Substitutions in a helical minibinder against amicyanin

The starting design is a 74-residue minibinder that sits with its first and third helices against loops of amicyanin from Nocardiaceae.

Target sequence: MKALGLLAALSITLAATACSTSTTPAAPAEPAAENQVTVADRMFTPQSLTITAGETVTWVFADRAMAHNVVADDKSFRSELMQSGQFTHTFDTAGTYTYHCTPHPDMTATIIVEP

Starting design: MSEKEAKMLLQEAVDLVDKANEELLDRGRVNRRDLRRARRILRRLRREAGEEHQEVVEFILKSANKIKRIVDAQ

The predicted pose of the binder on its target:
């Protein structure tokens, strides 16, 4: 069928660039799940997350019934309304960042960013 | 409409639509009185509430209208 042409890529296995893979960008091997918030059931889980300045938080939206968003109380970040998918934000400045869901104002949480 | 009244009505409408979504997923049916009330509140909010509410009002109203289309087709 159709995959035949792509399978012939074997001959280019000369992979000329060889063992330079480790010299590409600094290896960001850090596990992203550590800085992850689940958005479901009118809750942000965990409700308090501590990270270091320069780190990125990932919000994972997983609610079949309801859409949610992530809106910083100081307005420094805001996601669209989503039922599924992801939203990310990188926190460069140390501080305490409270946030909420617009349609569910009792749905609140905090990111604590250390220097 | 005052900001306090807009927030109260929006919270009621959101709660009614959230409940309707859950009922639809769990049982395939909704409380039609609740759905009518939610849609009435949301249309009023679209007319009268401040601009800061309109993104949520429009999103939740679209959700309520989708529920209505689904149950009307049953």
């Amino acid at each position: 069928m159709k995959a035949l042409g792509l399978l012939a890529a074997l001959s280019i296995t000369l992979a000329a660039t060889a063992c330079s893979t480790s010299t590409t960008p600094a290896a960001p091997a850090e596990p992203a799940a550590e800085n992850q918030v689940t958005v479901a059931d009118r809750m942000f889980t965990p409700q308090s997350l501590t990270i270091t300045a320069g780190e990125t938080v990932t919000w994972v939206f997983a609610d079949r019934a309801m859409a949610h968003n992530v809106v910083a109380d100081d307005k420094s970040f805001r996601s669209e309304l989503m039922q599924s998918g992801q939203f990310t934000h990188t926190f460069d400045t140390a501080g305490t960042y409270t946030y909420h869901c617009t349609p569910h104002p009792d749905m609140t949480a905090t990111i604590i960013v250390e220097p | 409409m005052s900001e306090k009244e807009a927030k109260m009505l929006l919270q009621e409408a959101v709660d009614l639509v959230d409940k309707a979504n859950e009922e639809l997923l769990d049982r395939g049916r909704v409380n039609r009185r609740d759905l009518r009330r939610a849609r009435r509140i949301l249309r009023r909010l679209r007319r009268e509430a401040g601009e800061e509410h309109q993104e949520v009002v429009e999103f939740i109203l679209k959700s309520a209208n989708k529920i209505k289309r689904i149950v009307d087709a049953q």

From helix 1, the binder's Asp15 and Asp18 pair with the target's Arg42, while Val14, Asn21 and Leu25 meet the target's Pro103, Ala65 and Arg64. Helix 3 brings Glu55, Val56 and Phe59 to the interface. All structures and binding outcomes here are computed, not measured. Every substitution is in the binder, and each candidate is built on and compared with the running best, initially the starting design.

1. What does V56R do on helix 3, where Val56 rests against the target's Thr102 and Pro103? Predicted binding is greatly reduced. The candidate has no reliable placement on the target, probably because a long, charged arginine suits this largely nonpolar spot poorly.

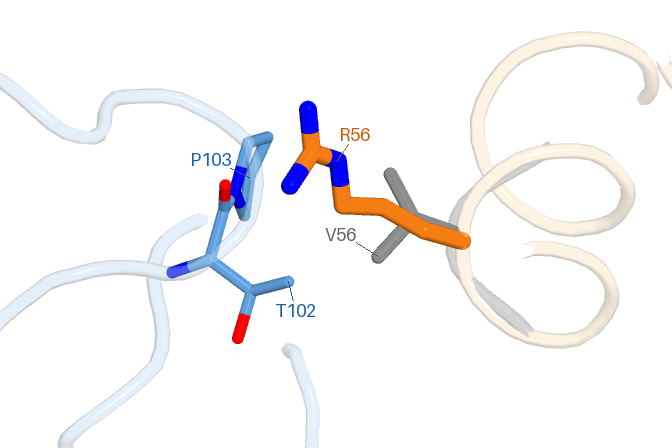
V56R, laid onto the earlier design's pose near the target's Thr102 and Pro103, with the old side chain gray, the new one orange and target residues blue. Dashes in these pictures mark polar contacts in a single prediction; the description keeps to bonds found in a majority of the models.

2. How does D15Q fare, given that Asp15 on helix 1 forms a salt bridge with the target's Arg42? Predicted binding is essentially unchanged, and the starting design stays the running best. Gln15 makes no lasting contact, so this bridge appears dispensable, perhaps because the binder's Asp18 also pairs with that arginine.

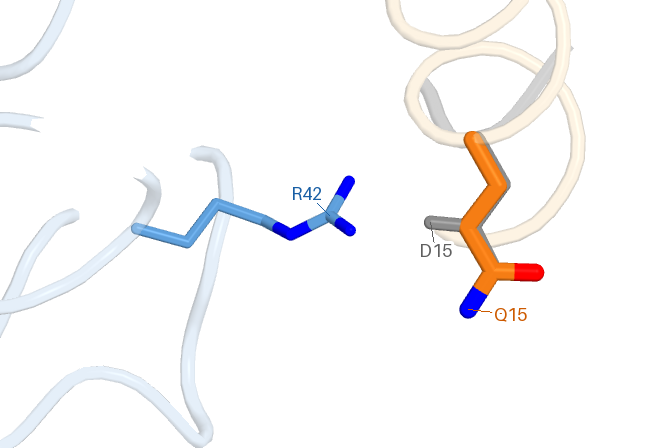
D15Q beside the target's Arg42.

3. What follows from D18E, E22S and F59I together? Asp18 pairs with the target's Arg42, lies against Met66 and hydrogen-bonds to His104; Glu22 grazes the target's Ala65 and Met66; and Phe59 covers its Ala67 and Leu81. The candidate comes out far behind in the prediction, with no dependable pose. A longer acid at 18 or the missing ring at 59 could spoil the fit, but the effects cannot be separated.

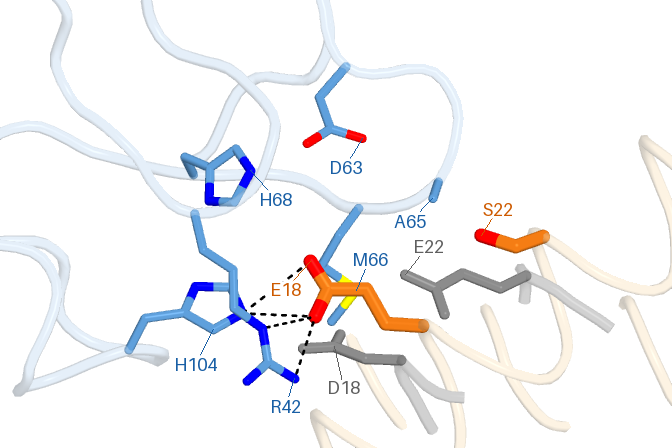
D18E and E22S near the target's Arg42, Ala65, Met66 and His104.

4. What happens when E55R reverses the charge of Glu55, the helix 3 partner of the target's Arg78? The substitution is predicted to be severely damaging. No convincing complex emerges, and the likely reason is that two positive charges now face each other where a salt bridge stood.

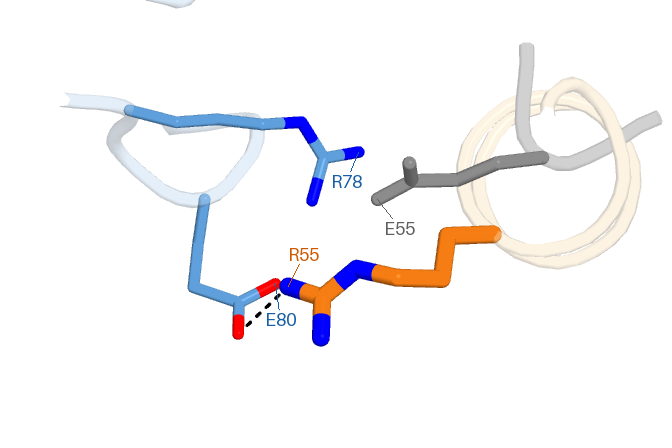
E55R near the target's Arg78 and Glu80.

5. How do L25V, V56Y and F59K work in combination? Leu25 lies against the target's Arg64 and Ala65, Val56 against Thr102 and Pro103, and Phe59 against Ala67 and Leu81. This candidate is far inferior by the score, and its placement is uncertain. Extra bulk at 56 and a charge on the hydrophobic patch at 59 are plausible causes, though neither is isolated.

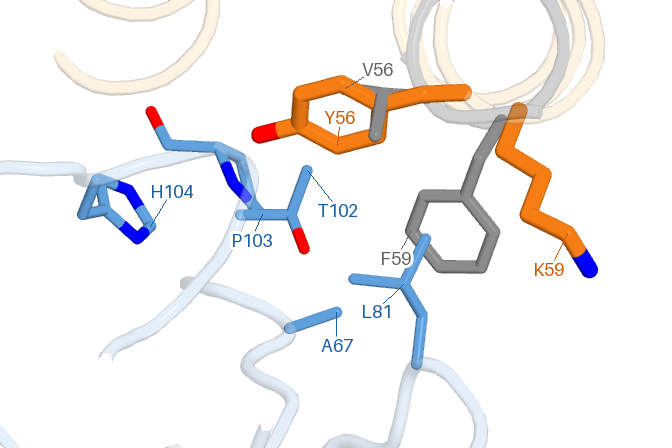
V56Y and F59K, laid onto the earlier design's pose, near the target's Ala67, Leu81, Thr102 and Pro103.

6. What is the effect of D18A, E55K and F59I? Asp18 engages the target's Arg42, Met66 and His104, Glu55 pairs with Arg78, and Phe59 contacts Ala67 and Leu81. The set is expected to hurt binding badly, and it yields no trustworthy pose. Removing two acids that face arginines probably contributes, but any of the three changes could be responsible.

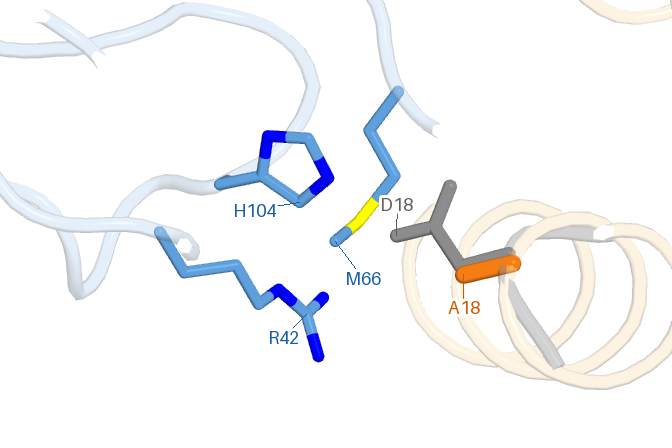
D18A, laid onto the earlier design's pose, among the target's Arg42, Met66 and His104.

7. What about E55Q, which puts a neutral amide of similar size in place of the acid paired with the target's Arg78? Predicted binding is reduced, plainly but less than with arginine here. The pose is again unreliable. The two single substitutions suggest that the negative charge itself matters, and that reversing it costs more than removing it.

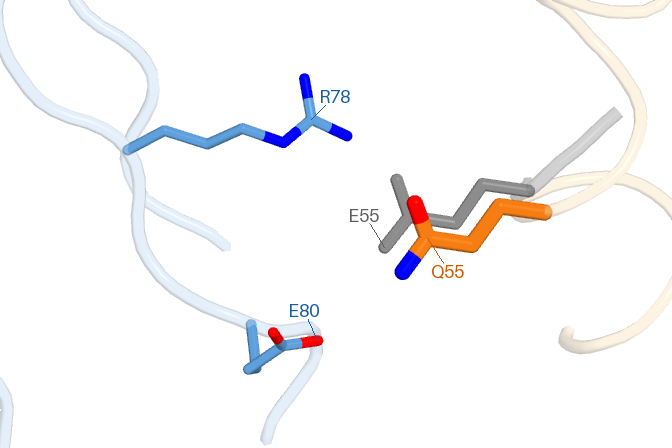
E55Q near the target's Arg78 and Glu80.

8. What comes of E3D, Q11S and V17A, three helix 1 substitutions at residues with no persistent target contact? The candidate comes out ahead in the prediction and becomes the running best, so all three are carried forward. None of the new residues holds a contact either, although the binder's Val14 now also touches the target's His104. Smaller side chains may let the helix settle differently, but the contacts offer little explanation and no single change can take the credit.

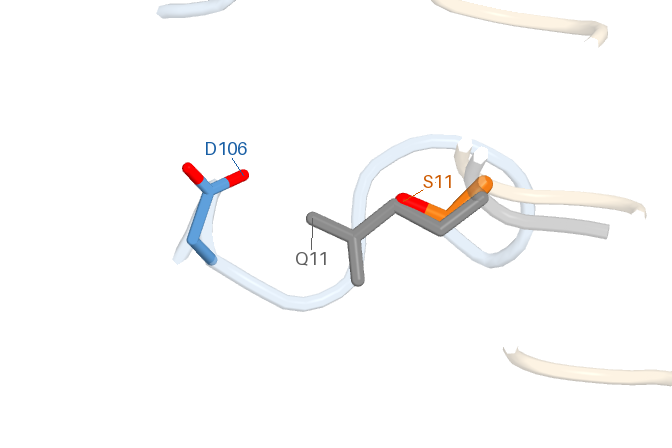
Q11S with the target's Asp106.

9. How does D18N affect the site where Asp18 meets the target's Arg42, Met66 and His104? It is predicted to be highly damaging, and the binder no longer finds a well-defined position. Asparagine has nearly the shape of aspartate but no charge, so the carboxylate is probably essential to this cluster. That would also fit the earlier result with alanine, although that candidate carries other changes.

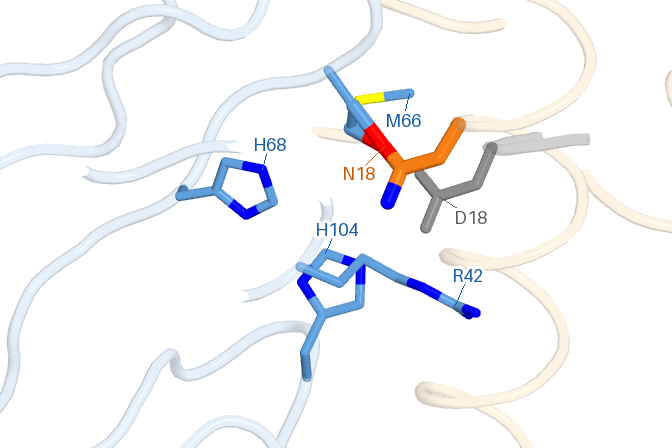
D18N among the target's Arg42, Met66, His68 and His104.

10. What does L25M do on helix 1, where Leu25 leans on the target's Arg64 and Ala65? The candidate is inferior by the score and is set aside. Met25 touches the same two residues, so the contacts do not explain the decline. Its longer, more flexible side chain may simply fit less comfortably.

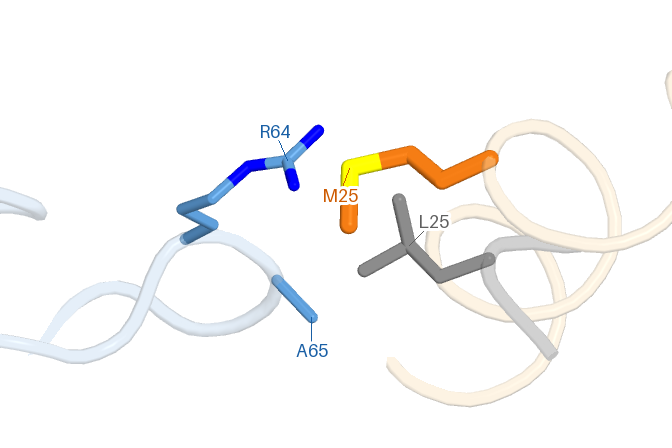
L25M against the target's Arg64 and Ala65.

11. Where do D18E, E22R and V56E lead? In the running best, Asp18 contacts the target's Arg42, Met66 and His104, Glu22 brushes Ala65, and Val56 nestles among Leu81, Thr102 and Pro103. Predicted binding is sharply reduced, with no credible docking. Glutamate at 56 may be as unsuited to the nonpolar surroundings as arginine seems to be, but the other two substitutions could share the blame.

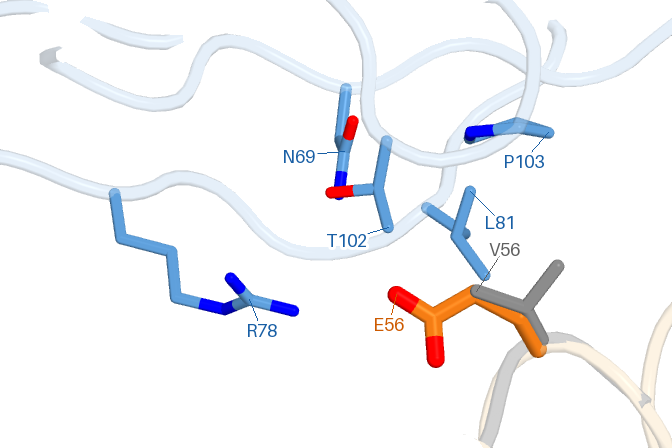
V56E, laid onto the earlier design's pose, near the target's Arg78, Leu81, Thr102 and Pro103.

12. What results from I60F on helix 3, where Ile60 has no stable contact with the target? Predicted binding is greatly improved, and Phe60 is carried forward in the new running best. Its ring lies against the target's Pro103, which the binder's Val14 and Val56 also touch. Aromatic rings stack well on proline, and the larger side chain probably reaches surface that isoleucine cannot.

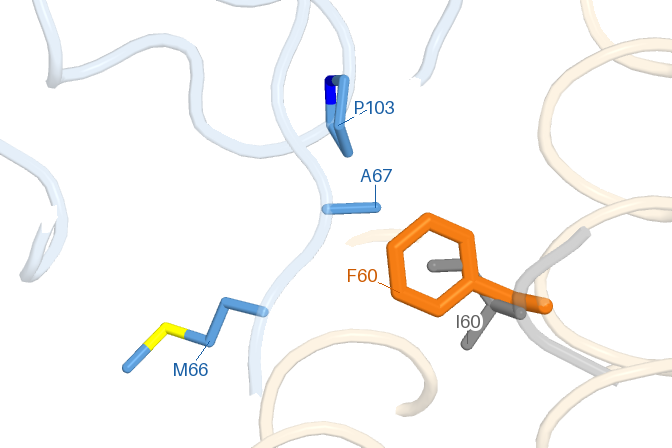
I60F near the target's Met66, Ala67 and Pro103.

13. How does the design respond to L25G, E55Q and F60M? Leu25 contacts the target's Arg64 and Ala65, Glu55 pairs with Arg78, and Phe60 sits on Pro103. The candidate falls far behind in the prediction and lacks a settled pose. E55Q is already unfavorable alone; losing the ring at 60 and putting flexible glycine in a helix may add to the cost, in unknown shares.

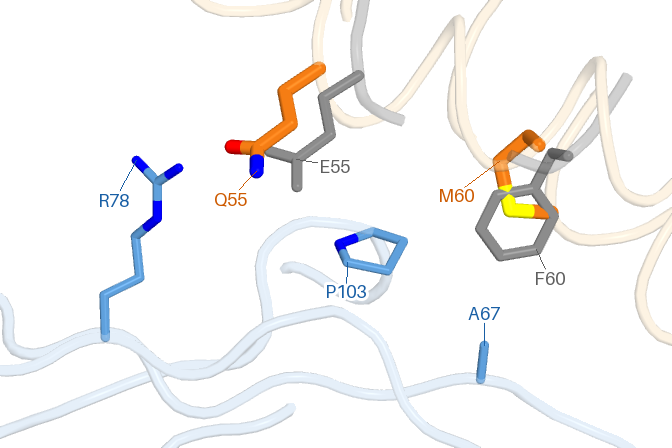
E55Q and F60M near the target's Ala67, Arg78 and Pro103.

14. Does V71A matter, at a helix 3 residue that keeps no contact with the target? It is predicted to be tolerated, with about the same result, and the running best retains valine. Ala71 also stays clear of the target, which probably explains why trimming the side chain changes so little.

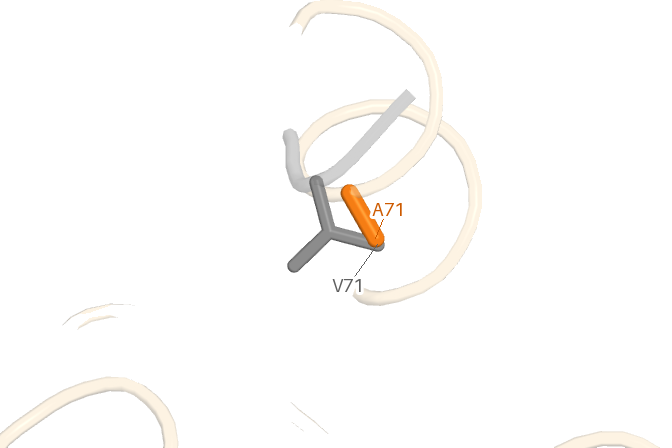
V71A, with no target residue close enough to be drawn.

15. What do D15I, E22K and F59M do together? Asp15 pairs with the target's Arg42, Glu22 now rests on Ala65, and Phe59 lies over Ala67 and Leu81. They are expected to hurt binding considerably, and the complex cannot be placed with any certainty. Since glutamine is tolerated at 15, the lost salt bridge is an unlikely sole cause. Isoleucine there, the charge reversal at 22 and the missing ring at 59 all remain suspects.

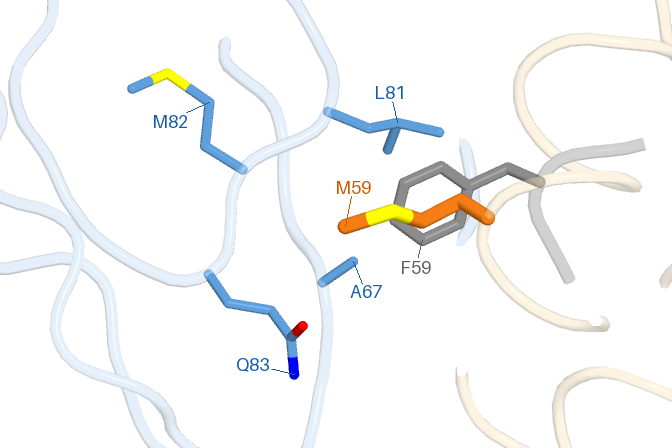
F59M near the target's Ala67, Leu81, Met82 and Gln83.

16. What happens when L25A shortens the side chain lying against the target's Arg64 and Ala65? Predicted binding is about the same, and the running best keeps leucine. Ala25 only skims Arg64, and the binder's Asn21 loses its hydrogen bond to the backbone of the target's Ala65. These contacts seem to contribute little, which suggests that methionine's earlier penalty reflects an awkward fit rather than a need for leucine.

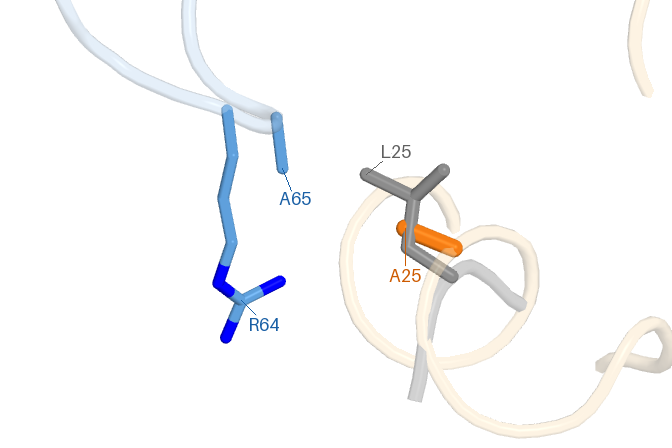
L25A beside the target's Arg64 and Ala65.

17. How does F59L fare, exchanging the ring that covers the target's Ala67 and Leu81 for an aliphatic side chain? The candidate is far inferior by the score. Leu59 keeps Leu81 but loses Ala67. The binder's Glu55 gains contact with the target's Leu81, while Glu22 parts from Ala65 and Val56 from Thr102. Hydrophobicity alone appears insufficient: the broad ring probably spans the patch and steadies neighboring contacts, consistent with the mixed candidates that replace it.

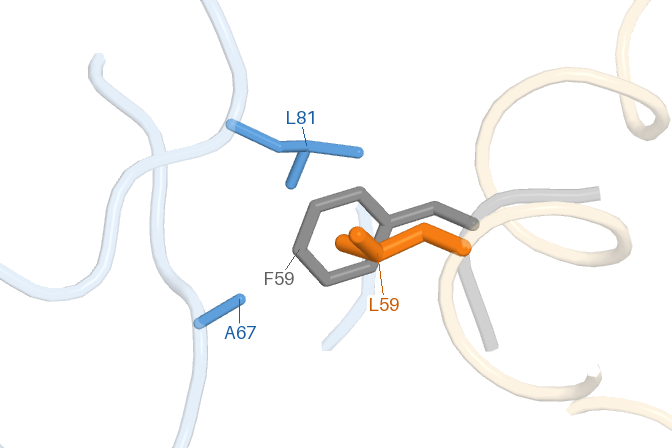
F59L with the target's Ala67 and Leu81.

The best design overall is candidate 12, carrying E3D, Q11S, V17A and I60F. It comes out far ahead of the starting design in the prediction, with a confidently modelled interface that also includes a salt bridge from the binder's Asp26 to the target's Arg64.

Final design: MSDKEAKMLLSEAVDLADKANEELLDRGRVNRRDLRRARRILRRLRREAGEEHQEVVEFFLKSANKIKRIVDAQ

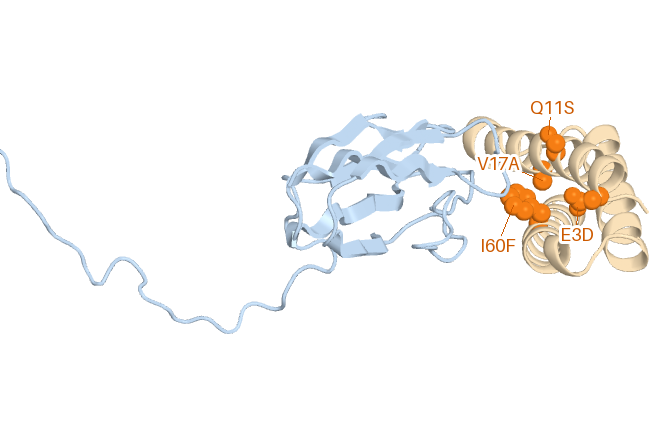
The whole final complex, with the target pale blue, the binder pale orange and side chains that differ from the start shown as orange spheres.

For this target, the predictions favor nonpolar packing supported by two well-placed acids. The binder needs aspartate at 18, facing the target's Arg42 and His104, and glutamate at 55, facing Arg78. Phenylalanine is favored both at 59, across the target's Ala67 and Leu81, and at 60, on Pro103. A compact nonpolar residue such as valine suits position 56, beside the target's Thr102 and Pro103. The smaller residues at 3, 11 and 17 are supported only as a group.

There is some freedom elsewhere, since glutamine at 15 and alanine at 25 or 71 each leave predicted binding about the same. The predictions argue against neutralizing either key acid, placing a positive charge opposite the target's Arg78, putting a long, charged side chain at 56, using methionine at 25, or giving up the aromatic rings.